# Mutations in a nanobody designed against an HtaA domain-containing protein

The target is an HtaA domain-containing protein from Citricoccus, possibly a single domain of it.

Target sequence: MTTTQIGLLWGVHARFRGYLERLEDGRIEVSDGALIDPDQRIFFPAMAEEPGCFAGAVHFTGHHGMLALTLARPQLMDGLLTVEDPFPDSVPGARLDVVVVRETDGTTTLTEAGADLFLGTYAPGMSFDPVTVTCGGNG

Starting nanobody (VHH), numbered sequentially along the chain: EVKLVESGGGLVQPGGSLRLSCAASGSTFPPAIMGWYRQTPGKQRDLVADIFINGRTYYGDSVKGRFTISRDNTKNTVYLQMNSLKPEDTAVYYCYGVDNDFTEYWGQGTQVTVSS

Predicted starting complex, target first:
């Protein structure tokens, strides 16, 4: 009898991760059941009772605290990937649209709201890493 | 190709002031981060100050209260107003920037010398 765990696998943005890895104080940390795979992609485990909803969070920090970004509890619905809105003035339970996802191949493009999440440094429509719904590792 | 061009360095007496400027050219998008590091011989580069595109700033402890960083996003230019200069501020000051794809760029440096 084989049990598999379904989840969302997403690298977010390879250049952004690379920049953090070069920073002396750069950190990429996961919580709430998320895992980092050997290729530095983030695995967010599926929530059993809610299709398209995933558990876990990833925290990107660095640059003397001026970079502090959290992507938590992603949801993939109707070609849109959202996270909990991390901005301090958001209402409880608010979602932030991060990327549009092409369902045929998992390619992603940044939304306007997603660009704000990266401090306005990326333009809307910019390509981010692809997403995959897949079986996670044993754990 | 992004290029950073510093200006404003020089020789100044203790207690004096200088204003450094650094313009980013070749970018179609304002850099996410602009700022200044400094280096004295035999030491690592130290963060002096930086400023995000949204105006948030950070200052190193040794310059807080004496230096002010600002930016003009319409000119892609960062400024460092350096007041109450001390001999310990003598260094090569390097402009740096991080573009909209998180690529880092560095200027060639400008010498600031604080001496009587």
């Amino acid at each position: 009898m084989t049990t598999t765990q379904i989840g969302l696998l997403w690298g977010v943005h390879a250049r952004f991760r690379g920049y953090l890895e070069r920073l002396e104080d750069g950190r990429i940390e996961v919580s709430d059941g998320a895992l980092i795979d050997p290729d530095q992609r983030i695995f967010f485990p599926a929530m059993a009772e809610e299709p398209g909803c995933f558990a876990g969070a990833v925290h990107f920090t660095g640059h003397h605290g001026m970079l502090a970004l959290t992507l938590a509890r992603p949801q993939l619905m109707d070609g849109l990937l959202t996270v909990e809105d991390p901005f301090p003035d958001s209402v409880p339970g608010a979602r932030l649209d991060v990327v549009v996802v092409r369902e045929t191949d998992g390619t992603t493009t940044l939304t306007e709201a997603g660009a704000d999440l990266f401090l306005g440094t990326y333009a809307p429509g910019m390509s981010f890493d692809p997403v995959t719904v897949t079986c996670g590792g044993n754990g | 190709e992004v290029k950073l061009v510093e200006s404003g360095g020089g020789l100044v007496q203790p207690g004096g002031s200088l204003r450094l400027s650094c313009a980013a050219s070749g970018s179609t998008f304002p850099p996410a981060i602009m700022g200044w590091y400094r280096q004295t011989p035999g030491k690592q580069r130290d963060l002096v100050a930086d400023i995000f595109i949204n105006g948030r700033t950070y200052y190193g402890d040794s310059v807080k209260g004496r230096f002010t960083i600002s930016r003009d996003n319409t000119k892609n230019t960062v400024y460092l107003q350096m007041n109450s200069l001390k001999p310990e501020d003598t260094a090569v000051y390097y402009c740096y920037g991080v573009d909209n794809d998180f690529t880092e760029y560095w200027g060639q440096g400008t010498q600031v010398t604080v001496s009587s």

All structures and binding changes described here are computed predictions, not laboratory measurements.

1. The first variant puts glycine in place of the binder's Asn54 (CDR2) and proline in place of Val98 (CDR3). Asn54 only grazes the target's Leu119, while Val98 rests against Tyr19 on a target helix. Predicted recognition of the target is poorer than in the starting design, which remains the baseline. No reliable bound structure emerges. Proline restricts the backbone and removes its amide hydrogen, which may distort the base of CDR3, but the glycine could also contribute.

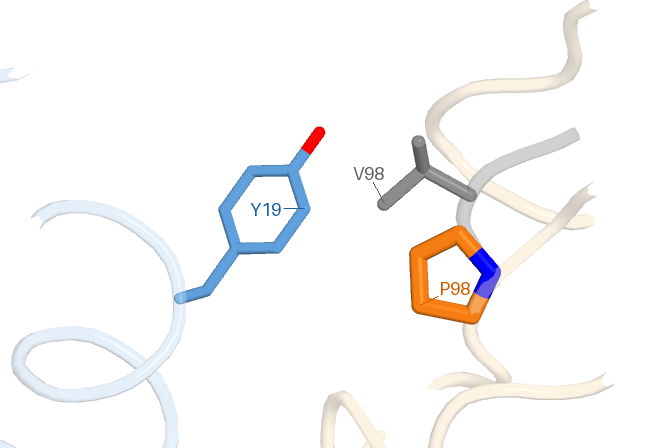
Proline in place of Val98 near the target's Tyr19, with the old side chain gray, the new one orange and target residues blue. Only one of the repeated predictions is pictured each time, with dashes for its possible hydrogen bonds; the description keeps to bonds found in a majority of the models.

2. Leucine goes in place of Ala32 in CDR1, where alanine contacts Thr121 in a target loop. If tested, this variant should come out ahead of the baseline, and it becomes the new baseline. Leu32 keeps Thr121 and also reaches the target's Leu119, so the longer hydrophobic side chain probably covers surface that alanine leaves open. Other contacts shift too. The binder's Phe29 meets the target's Ala123, and the binder's Phe102 trades the target's Tyr19 for Arg15 and Phe118, while some packing on the target's His63 and His64 is lost.

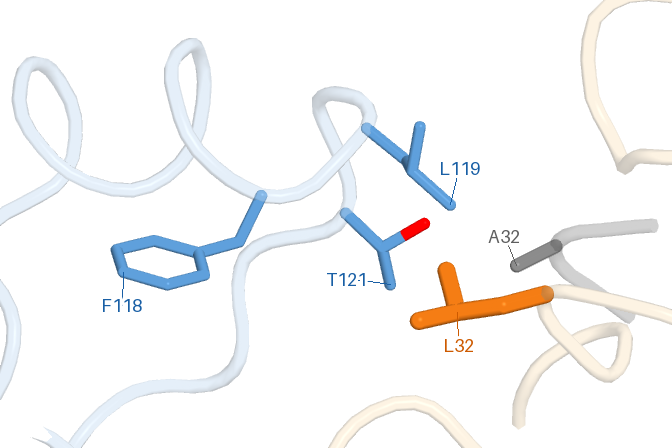
Leucine in place of Ala32, with the target's Phe118, Leu119 and Thr121.

3. Tryptophan goes in place of Phe102 in CDR3, which lies against the target's Arg15, Phe16 and Phe118. After this mutation, the binder is predicted to hold the target more tightly than the baseline does, and Trp102 is carried forward with Leu32. The tryptophan keeps Arg15 and Phe16, gives up Phe118, and adds the target's Tyr19, Leu67 and Leu119. Its larger ring system appears to suit this mostly hydrophobic site, bridging a helix, a strand and a loop. The binder's Ile33 also shifts from the target's Tyr19 to His63.

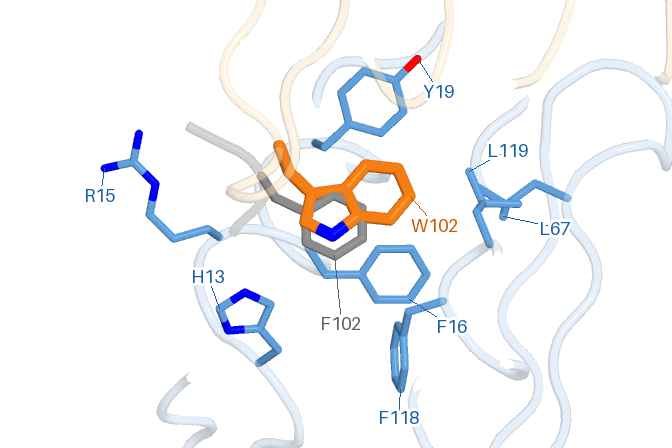
Tryptophan in place of Phe102, with target residues including Arg15, Phe16, Tyr19, Leu67, Phe118 and Leu119.

4. This variant has phenylalanine in place of Trp102 and aspartate in place of Glu104, both in CDR3. Trp102 occupies the site just described, and Glu104 lies against the target's Tyr19 while forming a salt bridge with Arg22. On this prediction, the pair would make binding much weaker, so the baseline stands. Phe102 contacts the target's His13, Arg15, Phe16 and Phe118, but not Tyr19, Leu67 or Leu119. Asp104 keeps the salt bridge and loses Tyr19. The drop exceeds the earlier gain from tryptophan, suggesting that the shorter acid carries a cost of its own.

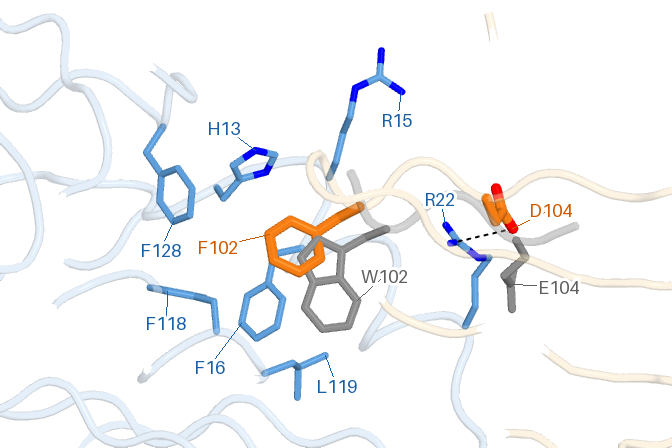
Phenylalanine in place of Trp102 and aspartate in place of Glu104, with target residues including His13, Arg15, Phe16, Arg22 and Phe118.

5. Glutamate goes in place of Leu32 and histidine in place of Asp50 (CDR2). In the baseline, Leu32 contacts the target's Leu119, and Asp50 forms a hydrogen bond with the target's His63. Predicted recognition is far poorer than in the baseline, and neither mutation is kept. The complex cannot be modelled with confidence. A charge beside Leu119 and a bulkier partner for His63 are both plausible causes, and this variant cannot separate them.

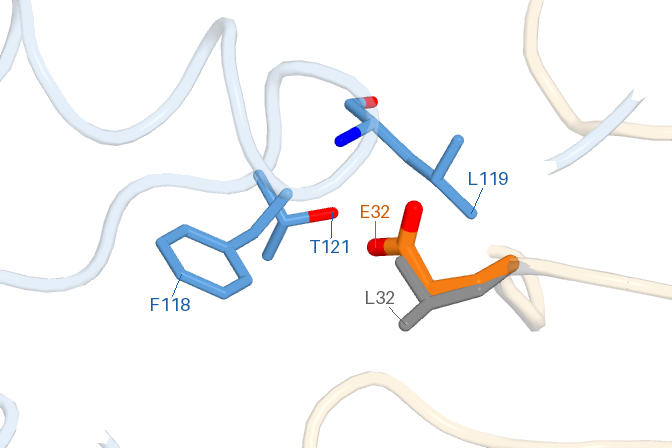
Glutamate in place of Leu32, laid onto the earlier design's pose, with the target's Phe118, Leu119 and Thr121.

6. Arginine in place of Tyr58 (CDR2) is combined with aspartate in place of Glu104. Tyr58 lies against His64 and Met66 in a target loop, and Glu104 engages the target's Tyr19 and Arg22. This variant is expected to come out far behind the baseline and is dropped. Its bound position is uncertain. A flexible, charged arginine may be a poor substitute for a ring against that loop, although Asp104, already suspect from variant 4, could account for much of the loss.

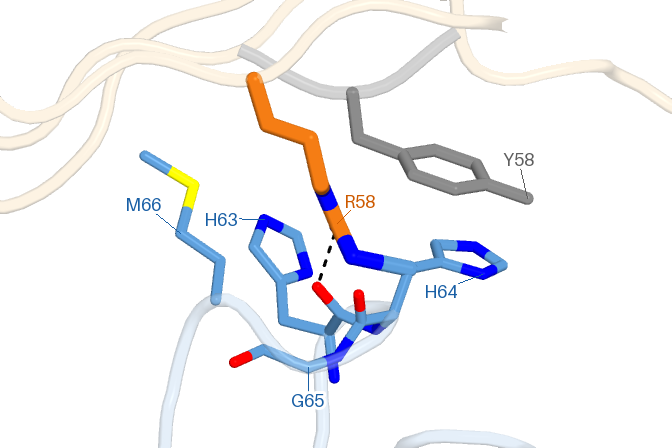
Arginine in place of Tyr58, with the target's His63, His64, Gly65 and Met66.

7. Leucine goes in place of Phe52 (CDR2) and proline in place of Asn100 (CDR3). Phe52 sits among the target's His63, Met66, Leu67 and Leu119, and Asn100 touches the target's Thr121. The modelled binder holds on more loosely than the baseline, which is retained. Leu52 reaches only Met66, and the binder's Trp102 loses Leu119, whereas Pro100 still meets Thr121. The contacts point toward leucine underfilling the site, though an effect of proline on CDR3 is not excluded.

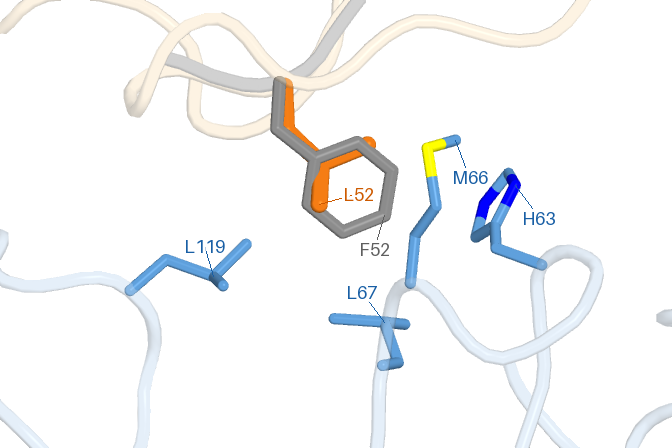
Leucine in place of Phe52, with the target's His63, Met66, Leu67 and Leu119.

8. The next variant has lysine in place of Tyr58 and isoleucine in place of Asn100. The tyrosine covers the target's His64 and Met66, and the asparagine contacts the target's Thr121. On this prediction, binding would be much weaker, and the baseline is unchanged. Lys58 merely brushes the target's His63 and His64 and leaves Met66, while Ile100 keeps Thr121 and adds the target's Met126. Loss of the aromatic ring is the likelier cause, consistent with variant 6, but neither variant changes position 58 alone.

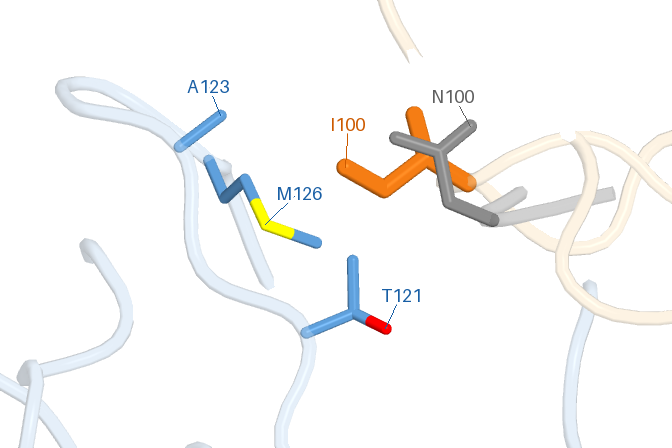
Isoleucine in place of Asn100, with the target's Thr121, Ala123 and Met126.

9. Aspartate goes in place of Asn54 and glutamate in place of Thr103 (CDR3). Asn54 has no consistent target contact in this baseline, while Thr103 forms a hydrogen bond with the target's Arg15. Predicted recognition is about equal to that of the baseline, and the mutations are not adopted. Asp54 stays clear of the target, and Glu103 lies against Arg15 and forms a salt bridge with it. The ion pair may simply replace the hydrogen bond, with the cost of shedding water offsetting its attraction.

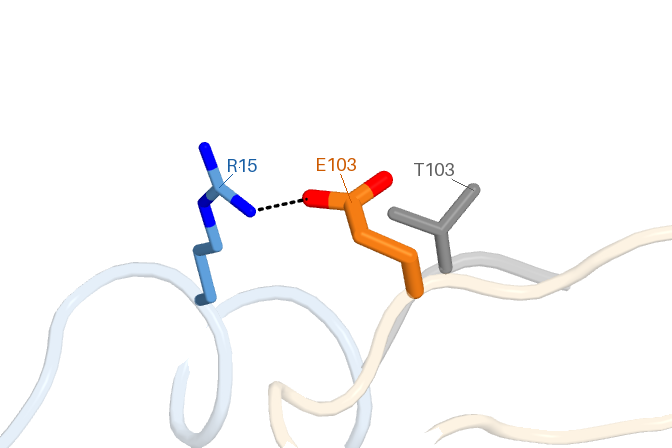
Glutamate in place of Thr103, with the target's Arg15.

10. Glutamate in place of Thr103 is now paired with aspartate in place of Gly55 (CDR2). The threonine hydrogen-bonds to the target's Arg15, and the glycine makes no lasting contact. If tested, this variant should come out roughly level with the baseline, which stays. Glu103 again forms the salt bridge, and Asp55 does not engage the target. Together, variants 9 and 10 suggest that an added charge pair with Arg15 offers little, and that binder positions 54 and 55 tolerate an acid.

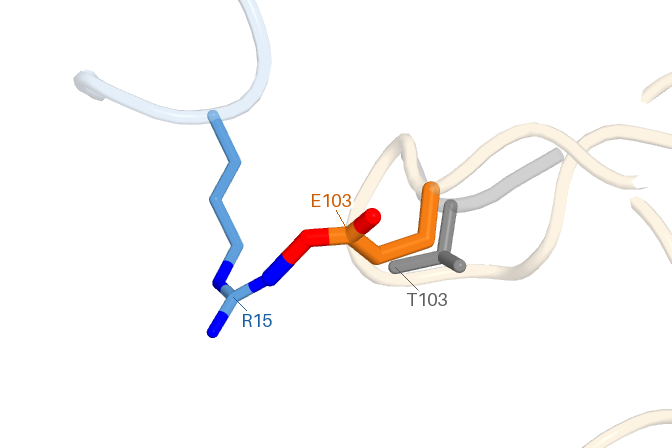
Glutamate in place of Thr103 in variant 10, with the target's Arg15.

11. Methionine goes in place of Pro31 (CDR1) and serine in place of Asp101 (CDR3). Pro31 has no regular target contact, whereas Asp101 makes both a salt bridge and a backbone hydrogen bond with the target's Arg15. After these mutations, the binder is predicted to hold on more tightly than the baseline does, and both are carried forward. Met31 remains off the target and Ser101 only skims Arg15, but the binder's Trp102 gains a backbone hydrogen bond with the target's Arg22. The mutated residues' own contacts do not explain the gain. Either mutation might let the loops settle more favorably, and the Arg15 salt bridge appears dispensable.

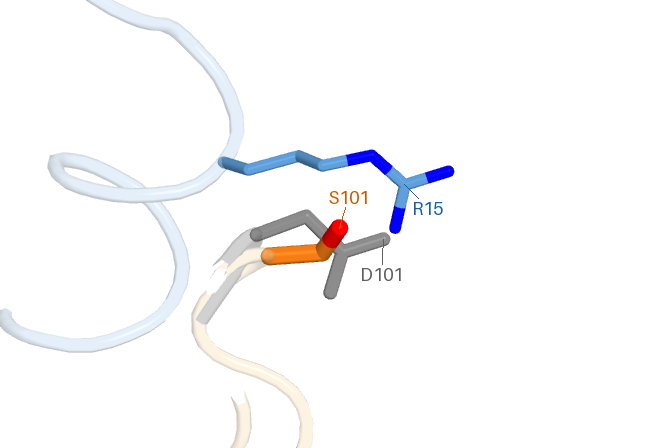
Serine in place of Asp101, with the target's Arg15.

12. This variant has serine in place of Ile53 (CDR2) and glutamate in place of Trp102. Ile53 rests on the target's Leu119. Trp102 contacts the target's Arg15, Phe16, Tyr19, Leu67 and Leu119, besides its backbone hydrogen bond with Arg22. On this prediction, binding would be much weaker, and the variant is set aside. No dependable complex is obtained. Both mutations remove hydrophobic cover from Leu119, and the nearby arginines probably cannot compensate for placing an acid in a largely nonpolar site.

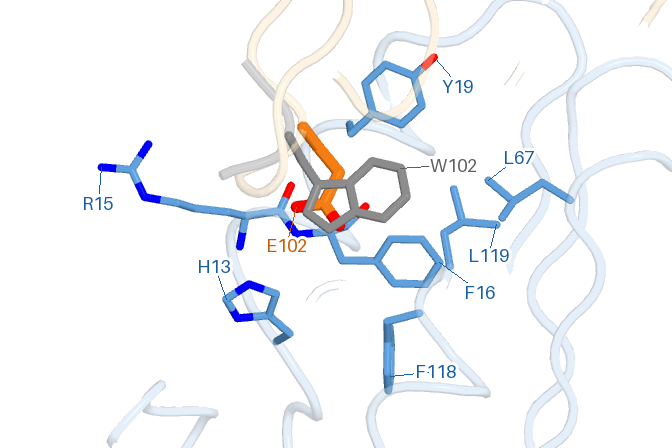
Glutamate in place of Trp102, laid onto the earlier design's pose, with target residues including Arg15, Phe16, Tyr19, Leu67 and Leu119.

13. Glutamine goes in place of Phe52, whose ring contacts the target's His63, Met66, Leu67 and Leu119. Predicted recognition is far poorer than in the baseline, so phenylalanine stays. Gln52 retains only Leu119. The binder's Ile33 moves from His63 to Leu119, and the hydrogen bond between its Trp102 and the target's Arg22 disappears. This single mutation shows that position 52 matters in the model, probably because a flexible polar amide cannot fill the space as a flat hydrophobic ring does.

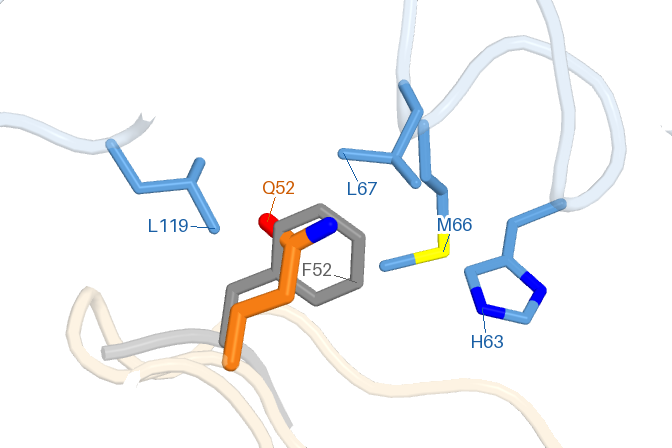
Glutamine in place of Phe52, with the target's His63, Met66, Leu67 and Leu119.

14. Glutamate goes in place of Phe52, at the same site among the target's His63, Met66, Leu67 and Leu119. This variant is expected to finish far behind the baseline and is not kept. The model finds no convincing bound arrangement. Glutamate presumably shares glutamine's poor fit and adds the cost of burying a charge. With the leucine of variant 7, this suggests that the site favors both bulk and hydrophobicity.

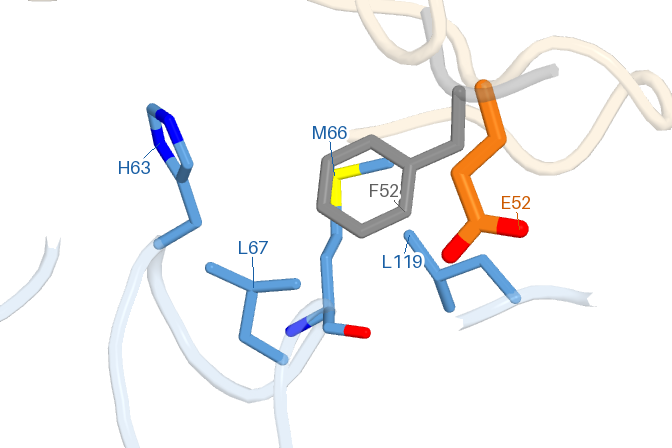
Glutamate in place of Phe52, with the target's His63, Met66, Leu67 and Leu119.

15. Phenylalanine goes in place of Val98, which sits against the target's Tyr19. After this mutation, the binder is predicted to hold on far more loosely than the baseline does, and valine is retained. The binder cannot be placed reliably on the target, so no new contacts can be read. The ring may be too large for the space beside Tyr19. Given the proline in variant 1, valine's compact, branched shape may also help to support CDR3.

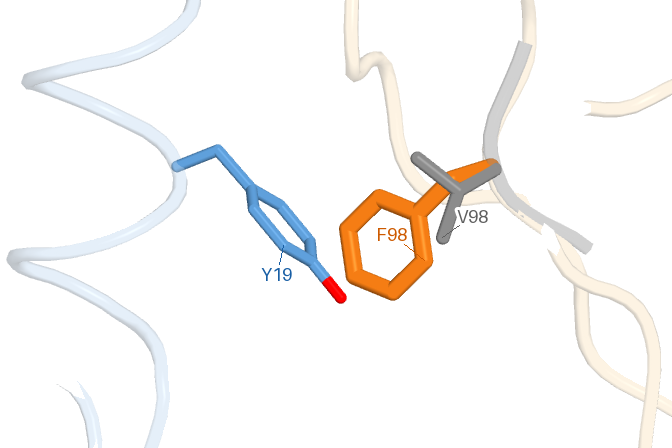
Phenylalanine in place of Val98, laid onto the earlier design's pose, with the target's Tyr19.

16. Valine goes in place of Arg56 in CDR2. The arginine lies along the target's Met66 and forms a hydrogen bond with its backbone. On this prediction, the mutation would make binding much weaker, and the baseline stands. Val56 still touches Met66 but cannot make the hydrogen bond, and the binder's Asn100 loses the target's Thr121. Nonpolar contact alone seems insufficient here, and arginine's long reach and polar tip probably anchor the target loop.

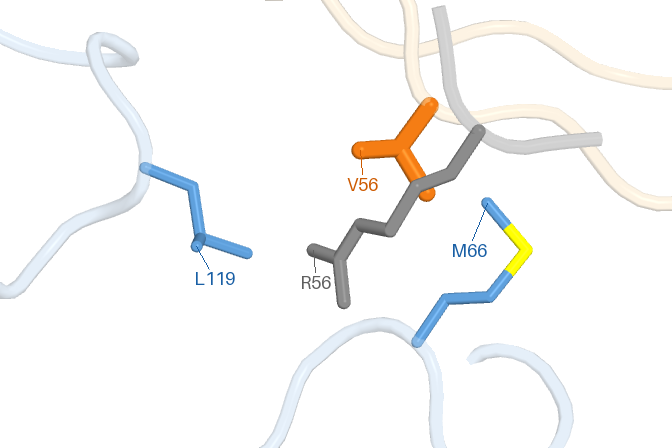
Valine in place of Arg56, with the target's Met66 and Leu119.

The best design overall is variant 11, which differs from the start by Met31, Leu32, Ser101 and Trp102. It is predicted to bind far better than the starting nanobody, and its interface is modelled with confidence.

Final sequence: EVKLVESGGGLVQPGGSLRLSCAASGSTFPMLIMGWYRQTPGKQRDLVADIFINGRTYYGDSVKGRFTISRDNTKNTVYLQMNSLKPEDTAVYYCYGVDNSWTEYWGQGTQVTVSS

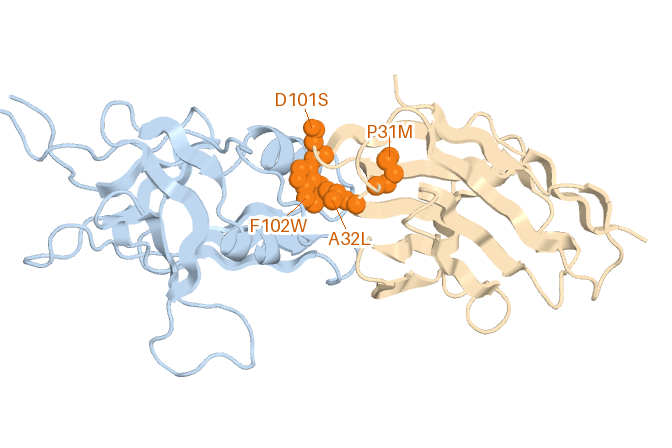
The final complex, with the target pale blue, the binder pale orange and the side chains that differ from the start as orange spheres.

The predictions favor a binder that fills the target's hydrophobic surface around Leu67 and Leu119 with large aromatic side chains. Tryptophan at binder position 102 links these residues to the target helix bearing Arg15, Phe16 and Tyr19, and phenylalanine at 52 links them to the target's His63 and Met66. Leucine is preferred to alanine at 32, beside the target's Leu119 and Thr121, while 98 favors a compact valine against Tyr19. Arginine at 56 supplies a hydrogen bond to the backbone of the target's Met66. On evidence from paired mutations only, the binder also does best keeping Tyr58 against the target's His64 and Met66, Asp50 bonded to His63, Ile53 on Leu119, and Glu104 reaching both Tyr19 and Arg22.

The predictions disfavor polar or charged side chains at binder position 52, a bulky ring at 98 and a short nonpolar residue at 56. Less directly, they argue against acids at 32 and 102, basic residues at 58 and a shortened acid at 104. Salt bridges to the target's Arg15 bring no evident predicted benefit, so close hydrophobic fit appears more valuable than added charge pairing there.